# Minibinder interface with a Halarchaeum Tat signal sequence protein

The target is a Halarchaeum protein annotated as a Tat (twin-arginine translocation) pathway signal sequence, and the chain shown may be one domain of it. Its site is a stretch of strands and adjoining loops that mixes hydrophobic, polar and charged side chains.

Target sequence: MDRRTFLARGAGLAGLCGLAGCLGASADAAPVLVASSDVDFDDAGALVVEAVVSNVEPDPYAATVVFGPEIDGGTRERTADVTLDPNSTRVVRATYDDVRRADAPSVTPHVSLRDVRRVRGQ

Starting binder, a helical design of 68 residues: SEEDLSPSRIVRAFFRVYDLLRRRGQPENLERFGRTFVRRNRRNFEDFLRRDGRRYPEKRDFIRRVLQ

A model of the two together, with the target as the first chain:
């Protein structure tokens, strides 16, 4: 039996997991995650930043998707508020009408989440 | 024509969530997520199974079971 496998199971048990879990685990504990992001250009030639956002919990969640693509060394932030049904995935897009393929030889997609919260009735 | 949303992008997203929920030891959440996500993207996952399923036997078996 592998020690890593044992430690993972031990971390799932009360002892180790309880001691380490108080640090607020990173993406491994997050109820909503950016599963993928990418850059594309639409039919009009405008930059589109895409994010695949997944709610991996049995409860509905809301979040703010933060698009911060790095374009020619500068960041151009936009946000979108989303709600995500239990165990669901959405594609969320930000279109930059003033950024064309020829004008932006280097684009790095940066997508993050903030204000992630469980949706209560109402 | 069918490339508005790349099939590899959808499958990649599934892989990342699948691996995360396996690592968390959350088989019930993995089953619910997988059933919803794979069925909503049936064509993409059927294409994946034909082209690359052999390379990922565990995920292949999961996807096949969920699509039944």
């Amino acid at each position: 039996m592998d020690r890593r496998t044992f430690l993972a199971r031990g971390a799932g048990l009360a002892g180790l997991c309880g001691l380490a879990g108080c640090l607020g685990a990173s993406a491994d504990a997050a109820p909503v995650l950016v599963a993928s992001s990418d850059v594309d250009f639409d039919d009009a030639g405008a930059l589109v930043v895409e994010a695949v956002v997944s709610n991996v919990e049995p409860d509905p969640y809301a979040a703010t998707v933060v698009f911060g693509p790095e374009i020619d060394g500068g960041t151009r932030e936009r946000t979108a508020d989303v709600t995500l049904d239990p165990n669901s995935t959405r594609v969320v897009r930000a279109t930059y009408d003033d950024v064309r393929r020829a004008d932006a030889p280097s684009v790095t997609p940066h997508v993050s989440l903030r204000d992630v919260r469980r949706v209560r009735g109402q | 024509s069918e490339e508005d949303l790349s099939p590899s992008r959808i499958v990649r997203a599934f892989f990342r969530v699948y691996d995360l929920l396996r690592r968390r030891g959350q088989p019930e959440n993995l089953e619910r997520f997988g059933r919803t996500f794979v069925r909503r993207n049936r064509r993409n996952f059927e294409d994946f199974l034909r082209r690359d399923g052999r390379r990922y036997p565990e995920k292949r078996d999961f996807i096949r079971r969920v699509l039944q």

Every structure and binding outcome here comes from computation, with no experiment behind it. Each step mutates the incumbent, the best design so far, and is compared with it. Target residues are always marked as such, and all others belong to the binder.

## Helix 1 and the surface it covers

Step 1. The A13K+R24P variant's predicted binding underperforms the incumbent. A13 sits in helix 1 against target A35 and V52. Further along, R24 hydrogen-bonds to the backbone of target D28 and A30 and forms a salt bridge with target E57. The variant has no reliable pose. Lysine may crowd a tight spot and proline may distort the helix, but their effects cannot be separated.

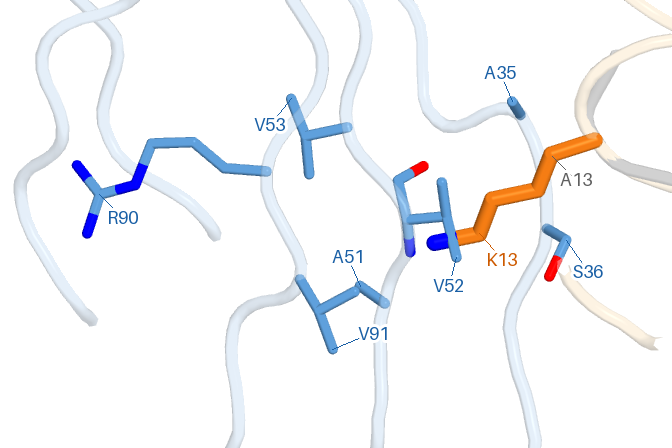
A13K is overlaid on the earlier pose near target A35, S36 and V52, with the old side chain gray, the new one orange and target residues blue. Throughout, dashed lines are the polar contacts of just the one model drawn; the text follows the consensus of the predictions, so the two can differ.

Step 2. Under L5E+R24S, modelled affinity goes down. L5, in the N-terminal loop, only grazes target V91 and R93. The variant cannot be placed with confidence. Serine is probably too short to reach the loop partners of R24, though the new charge at position 5 may also matter.

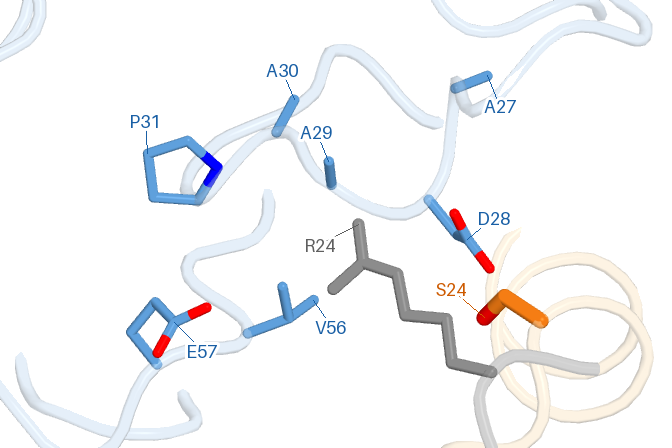
R24S is shown with target D28, A29, A30 and E57.

Step 3. Given A13K+L21Y, the binder is expected to bind worse. A13 rests on the target's strands and L21, also in helix 1, on target V56. Both mutations add bulk to the contact face, so crowding is plausible, but no dependable pose is available to show it.

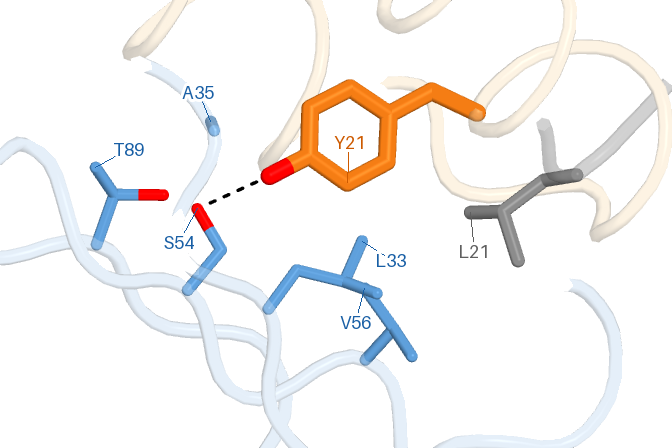
L21Y is shown beside target L33, S54 and V56.

Step 4. The L20Q+R32K variant trails the incumbent in computed binding. L20 lies against target D28 and L33, while R32 in helix 2 hydrogen-bonds to target N87. The new contacts are uncertain. Glutamine makes a hydrophobic contact polar and lysine lacks arginine's broad hydrogen-bonding head, so either could be responsible.

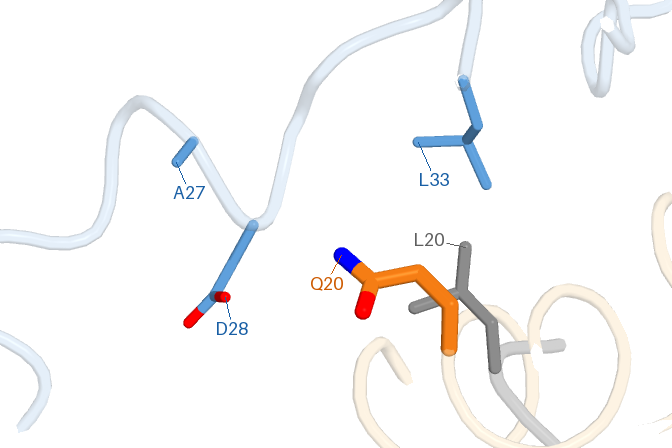
L20Q is shown with target A27, D28 and L33.

Step 5. Under V17D+F33T, predicted affinity falls steeply. V17 in helix 1 meets target V56, and F33 in helix 2 leans on target N87. No clear binding mode emerges for the variant. Burying a carboxylate and removing an aromatic ring could both be costly. The starting design remains the incumbent.

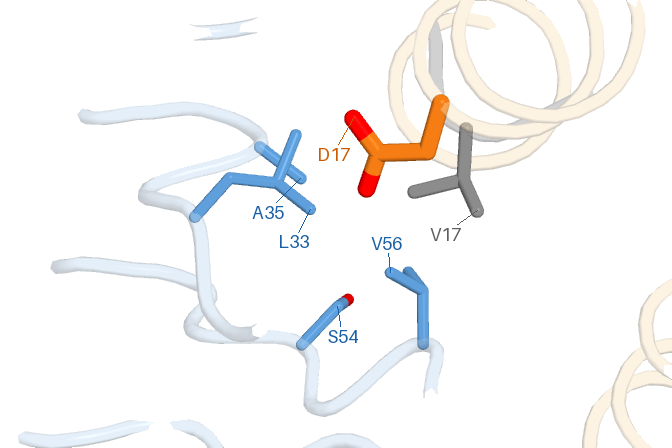
V17D is overlaid on the earlier pose among target L33, A35, S54 and V56.

## Both helices against the loops and strands

Step 6. With R23E+N29R, the binder is predicted to bind better. N29 in helix 2 only brushes the target, whereas R29 hydrogen-bonds to the backbone of target A29 and A30, lies against target A29 and V56, and pairs with target E57. E23 gives up the salt bridge from R23 to target D28 and finds no lasting partner.

The pose also shifts. L5 reaches target T89 and R16 reaches target S36, while A13 leaves target V52. R9 leaves target D38 and nears the like charge of target R93. The reach and charge of R29 plausibly outweigh these costs, although this step does not isolate it. Both mutations are carried forward.

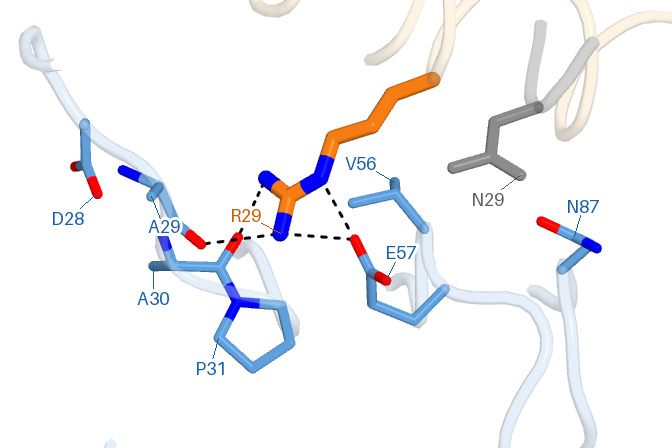
N29R is shown with target A29, A30, V56 and E57.

Step 7. The R16V+R29Y variant's modelled binding falls far below the incumbent's. R16 in helix 1 covers target A35 and S36, and R29 links the target's loops. The variant's pose is unresolved. Tyrosine cannot form the salt bridge to target E57 and valine is a poor helix former, so both may contribute.

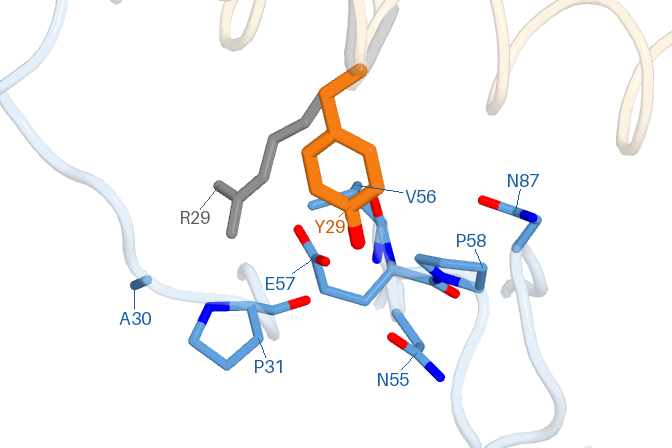
R29Y is overlaid on the earlier pose near target A30, V56 and E57.

Step 8. Under R16N+V17I, computed affinity goes up. N16 loses the contact with target S36 but stays on target A35 and hydrogen-bonds to its backbone. V17 hardly reaches the strands in the shifted pose, whereas I17 settles onto target L33, A35 and S54. E2 also gains a hydrogen bond to the backbone of target T89. A short amide and a slightly larger hydrophobic group seem to fit the strands more closely, and the pair joins the incumbent.

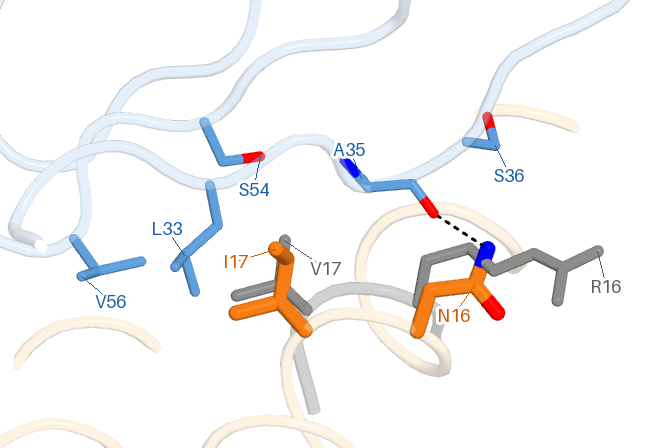
R16N and V17I are shown with target L33, A35, S36 and S54.

Step 9. Given T36K, the binder is expected to bind much worse. T36 in helix 2 sits against target N87, and the lysine variant has no trustworthy pose. A long, charged side chain probably fits poorly this close to the loop.

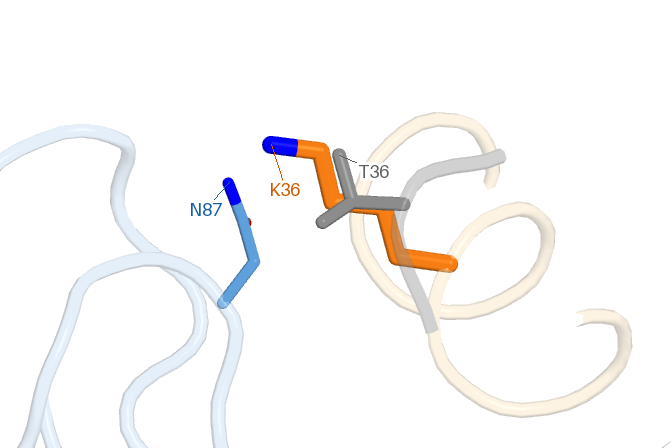
T36K is shown beside target N87.

Step 10. The L21Y variant's predicted binding greatly underperforms the incumbent. L21 touches target V56, while the placement of Y21 is uncertain. Here the mutation acts alone, which suggests that this hydrophobic patch cannot accommodate a bulky ring with a polar tip.

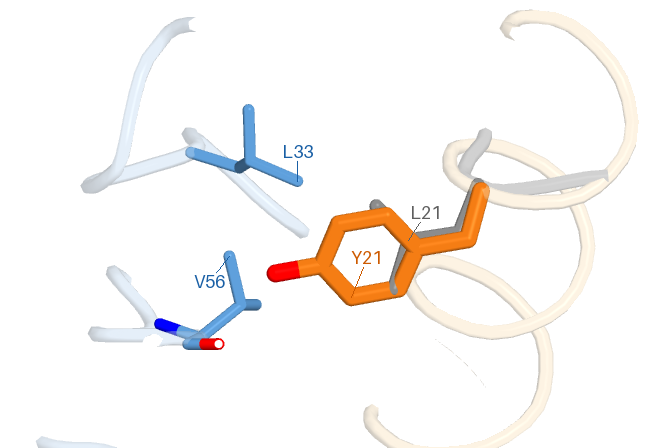
L21Y is overlaid on the earlier pose next to target L33 and V56.

## The acidic loops and the binder's N-terminus

Step 11. Under R24H, modelled affinity drops sharply. In the incumbent, R24 hydrogen-bonds to the backbone of target A27 and lies along target D28. H24 loses that bond and only skims target D28, which Q26 now contacts. The shorter, stiffer ring may follow this loop poorly.

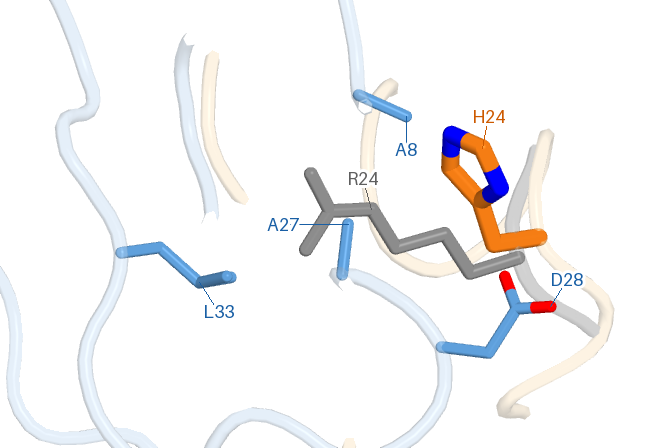
R24H is shown with target A27, D28 and L33.

Step 12. With E2F+T36S, the binder is predicted to bind far worse. E2 in the N-terminal loop rests on target T89 and hydrogen-bonds to its backbone, while T36 meets target N87. The variant yields no convincing pose. Phenylalanine removes a polar side chain and serine removes a packing methyl group, and either loss might matter.

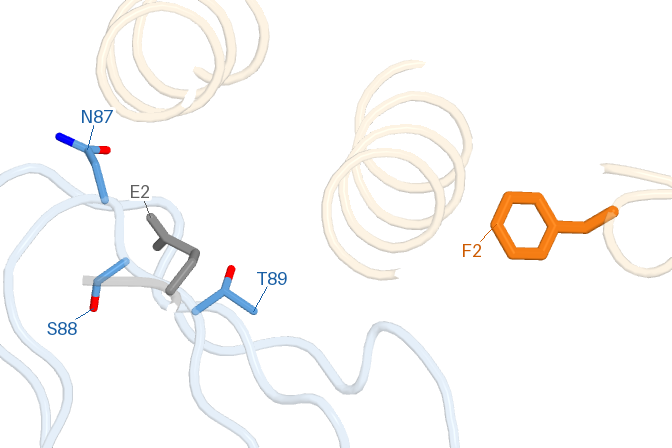
E2F is overlaid on the earlier pose near target N87, S88 and T89.

Step 13. The R24M variant outperforms the incumbent in computed binding. The hydrogen bond to target A27 disappears, and M24 makes only glancing contact with target D28, A29, A30 and L33. R29 also loses its hydrogen bond to target A29 and its packing against target V56. These contacts do not explain the gain, though the contrast with histidine hints that a long, flexible chain matters more than charge. R24M is kept.

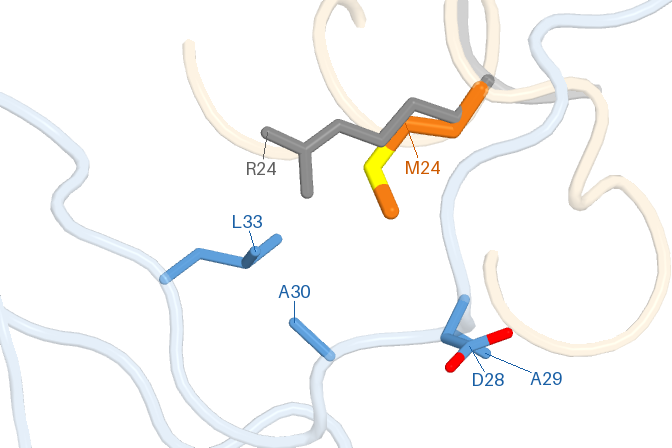
R24M is shown near target D28, A29, A30 and L33, with the old binder overlaid on the new pose.

Step 14. Under R29N, predicted affinity goes down steeply. R29 touches target A29, hydrogen-bonds to the backbone of target A30 and pairs with target E57. Restoring the shorter, neutral asparagine leaves no well-defined pose. This lone reversal supports the view that arginine contributes to the gain in step 6.

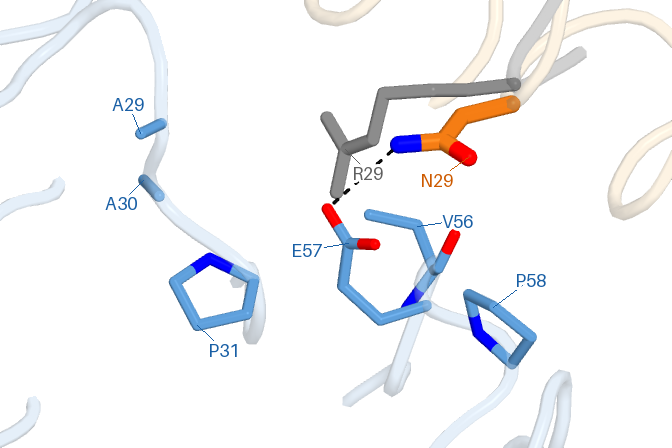
R29N is shown with target A29, A30 and E57.

Step 15. Given E3P, the binder is expected to bind worse. Neither residue at this loop position keeps a stable contact with the target, so the interface offers no direct explanation. Proline may restrict how the neighbouring residues lie.

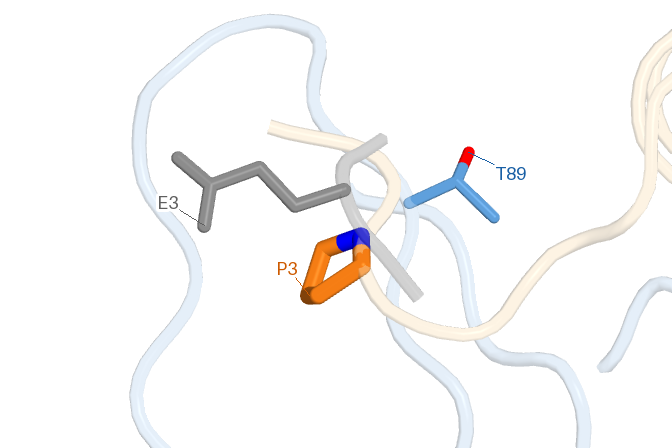
E3P is shown with target T89.

Step 16. The E2R variant's modelled binding falls far short of the incumbent's. The hydrogen bond to target T89 gives way to a backbone hydrogen bond with target R93. E3 gains a salt bridge to target R90 and a backbone pairing with target V91, and L5 reaches target V52. The added contacts do not account for the loss, but they suggest that the loop has rearranged. The incumbent is unchanged.

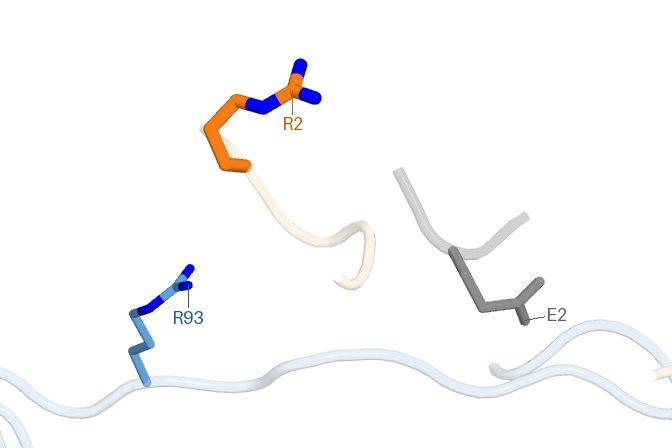
E2R is shown near target R93, with the old binder overlaid on the new pose.

## The whole interface

The best design comes from step 13 and carries R16N+V17I+R23E+R24M+N29R. It is predicted to bind far better than the start, with a confidently modelled interface.

Final sequence: SEEDLSPSRIVRAFFNIYDLLREMGQPERLERFGRTFVRRNRRNFEDFLRRDGRRYPEKRDFIRRVLQ

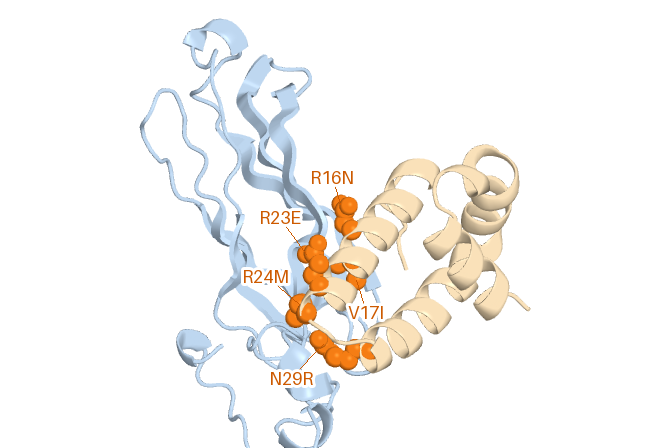
The final complex shows the target in pale blue and the binder in pale orange, with side chains that differ from the start as orange spheres.

## What the target wants from a binder

On helix 1, the predictions favor aliphatic side chains around target L33, supplied by I17, L20 and L21. Beside them, the short amide of N16 bonds to the backbone of target A35, although its benefit is seen only together with I17. R9 pairs with target E50, and flexible methionine is the best residue tried at position 24.

On helix 2, they favor arginine at position 29, long enough to reach both target E57 and the backbone of target A30. R32 also pairs with target E57, while aromatic F33, compact T36 and R40 gather around target N87. In the N-terminal loop, E2 bonds to target T89 and L5 lies along the same strand.

The predictions argue against tyrosine at 21, histidine at 24, asparagine at 29, lysine at 36, arginine at 2 and proline at 3. Charged or polar replacements at 13, 17 and 20 also look unfavorable, though that evidence comes only from paired mutations.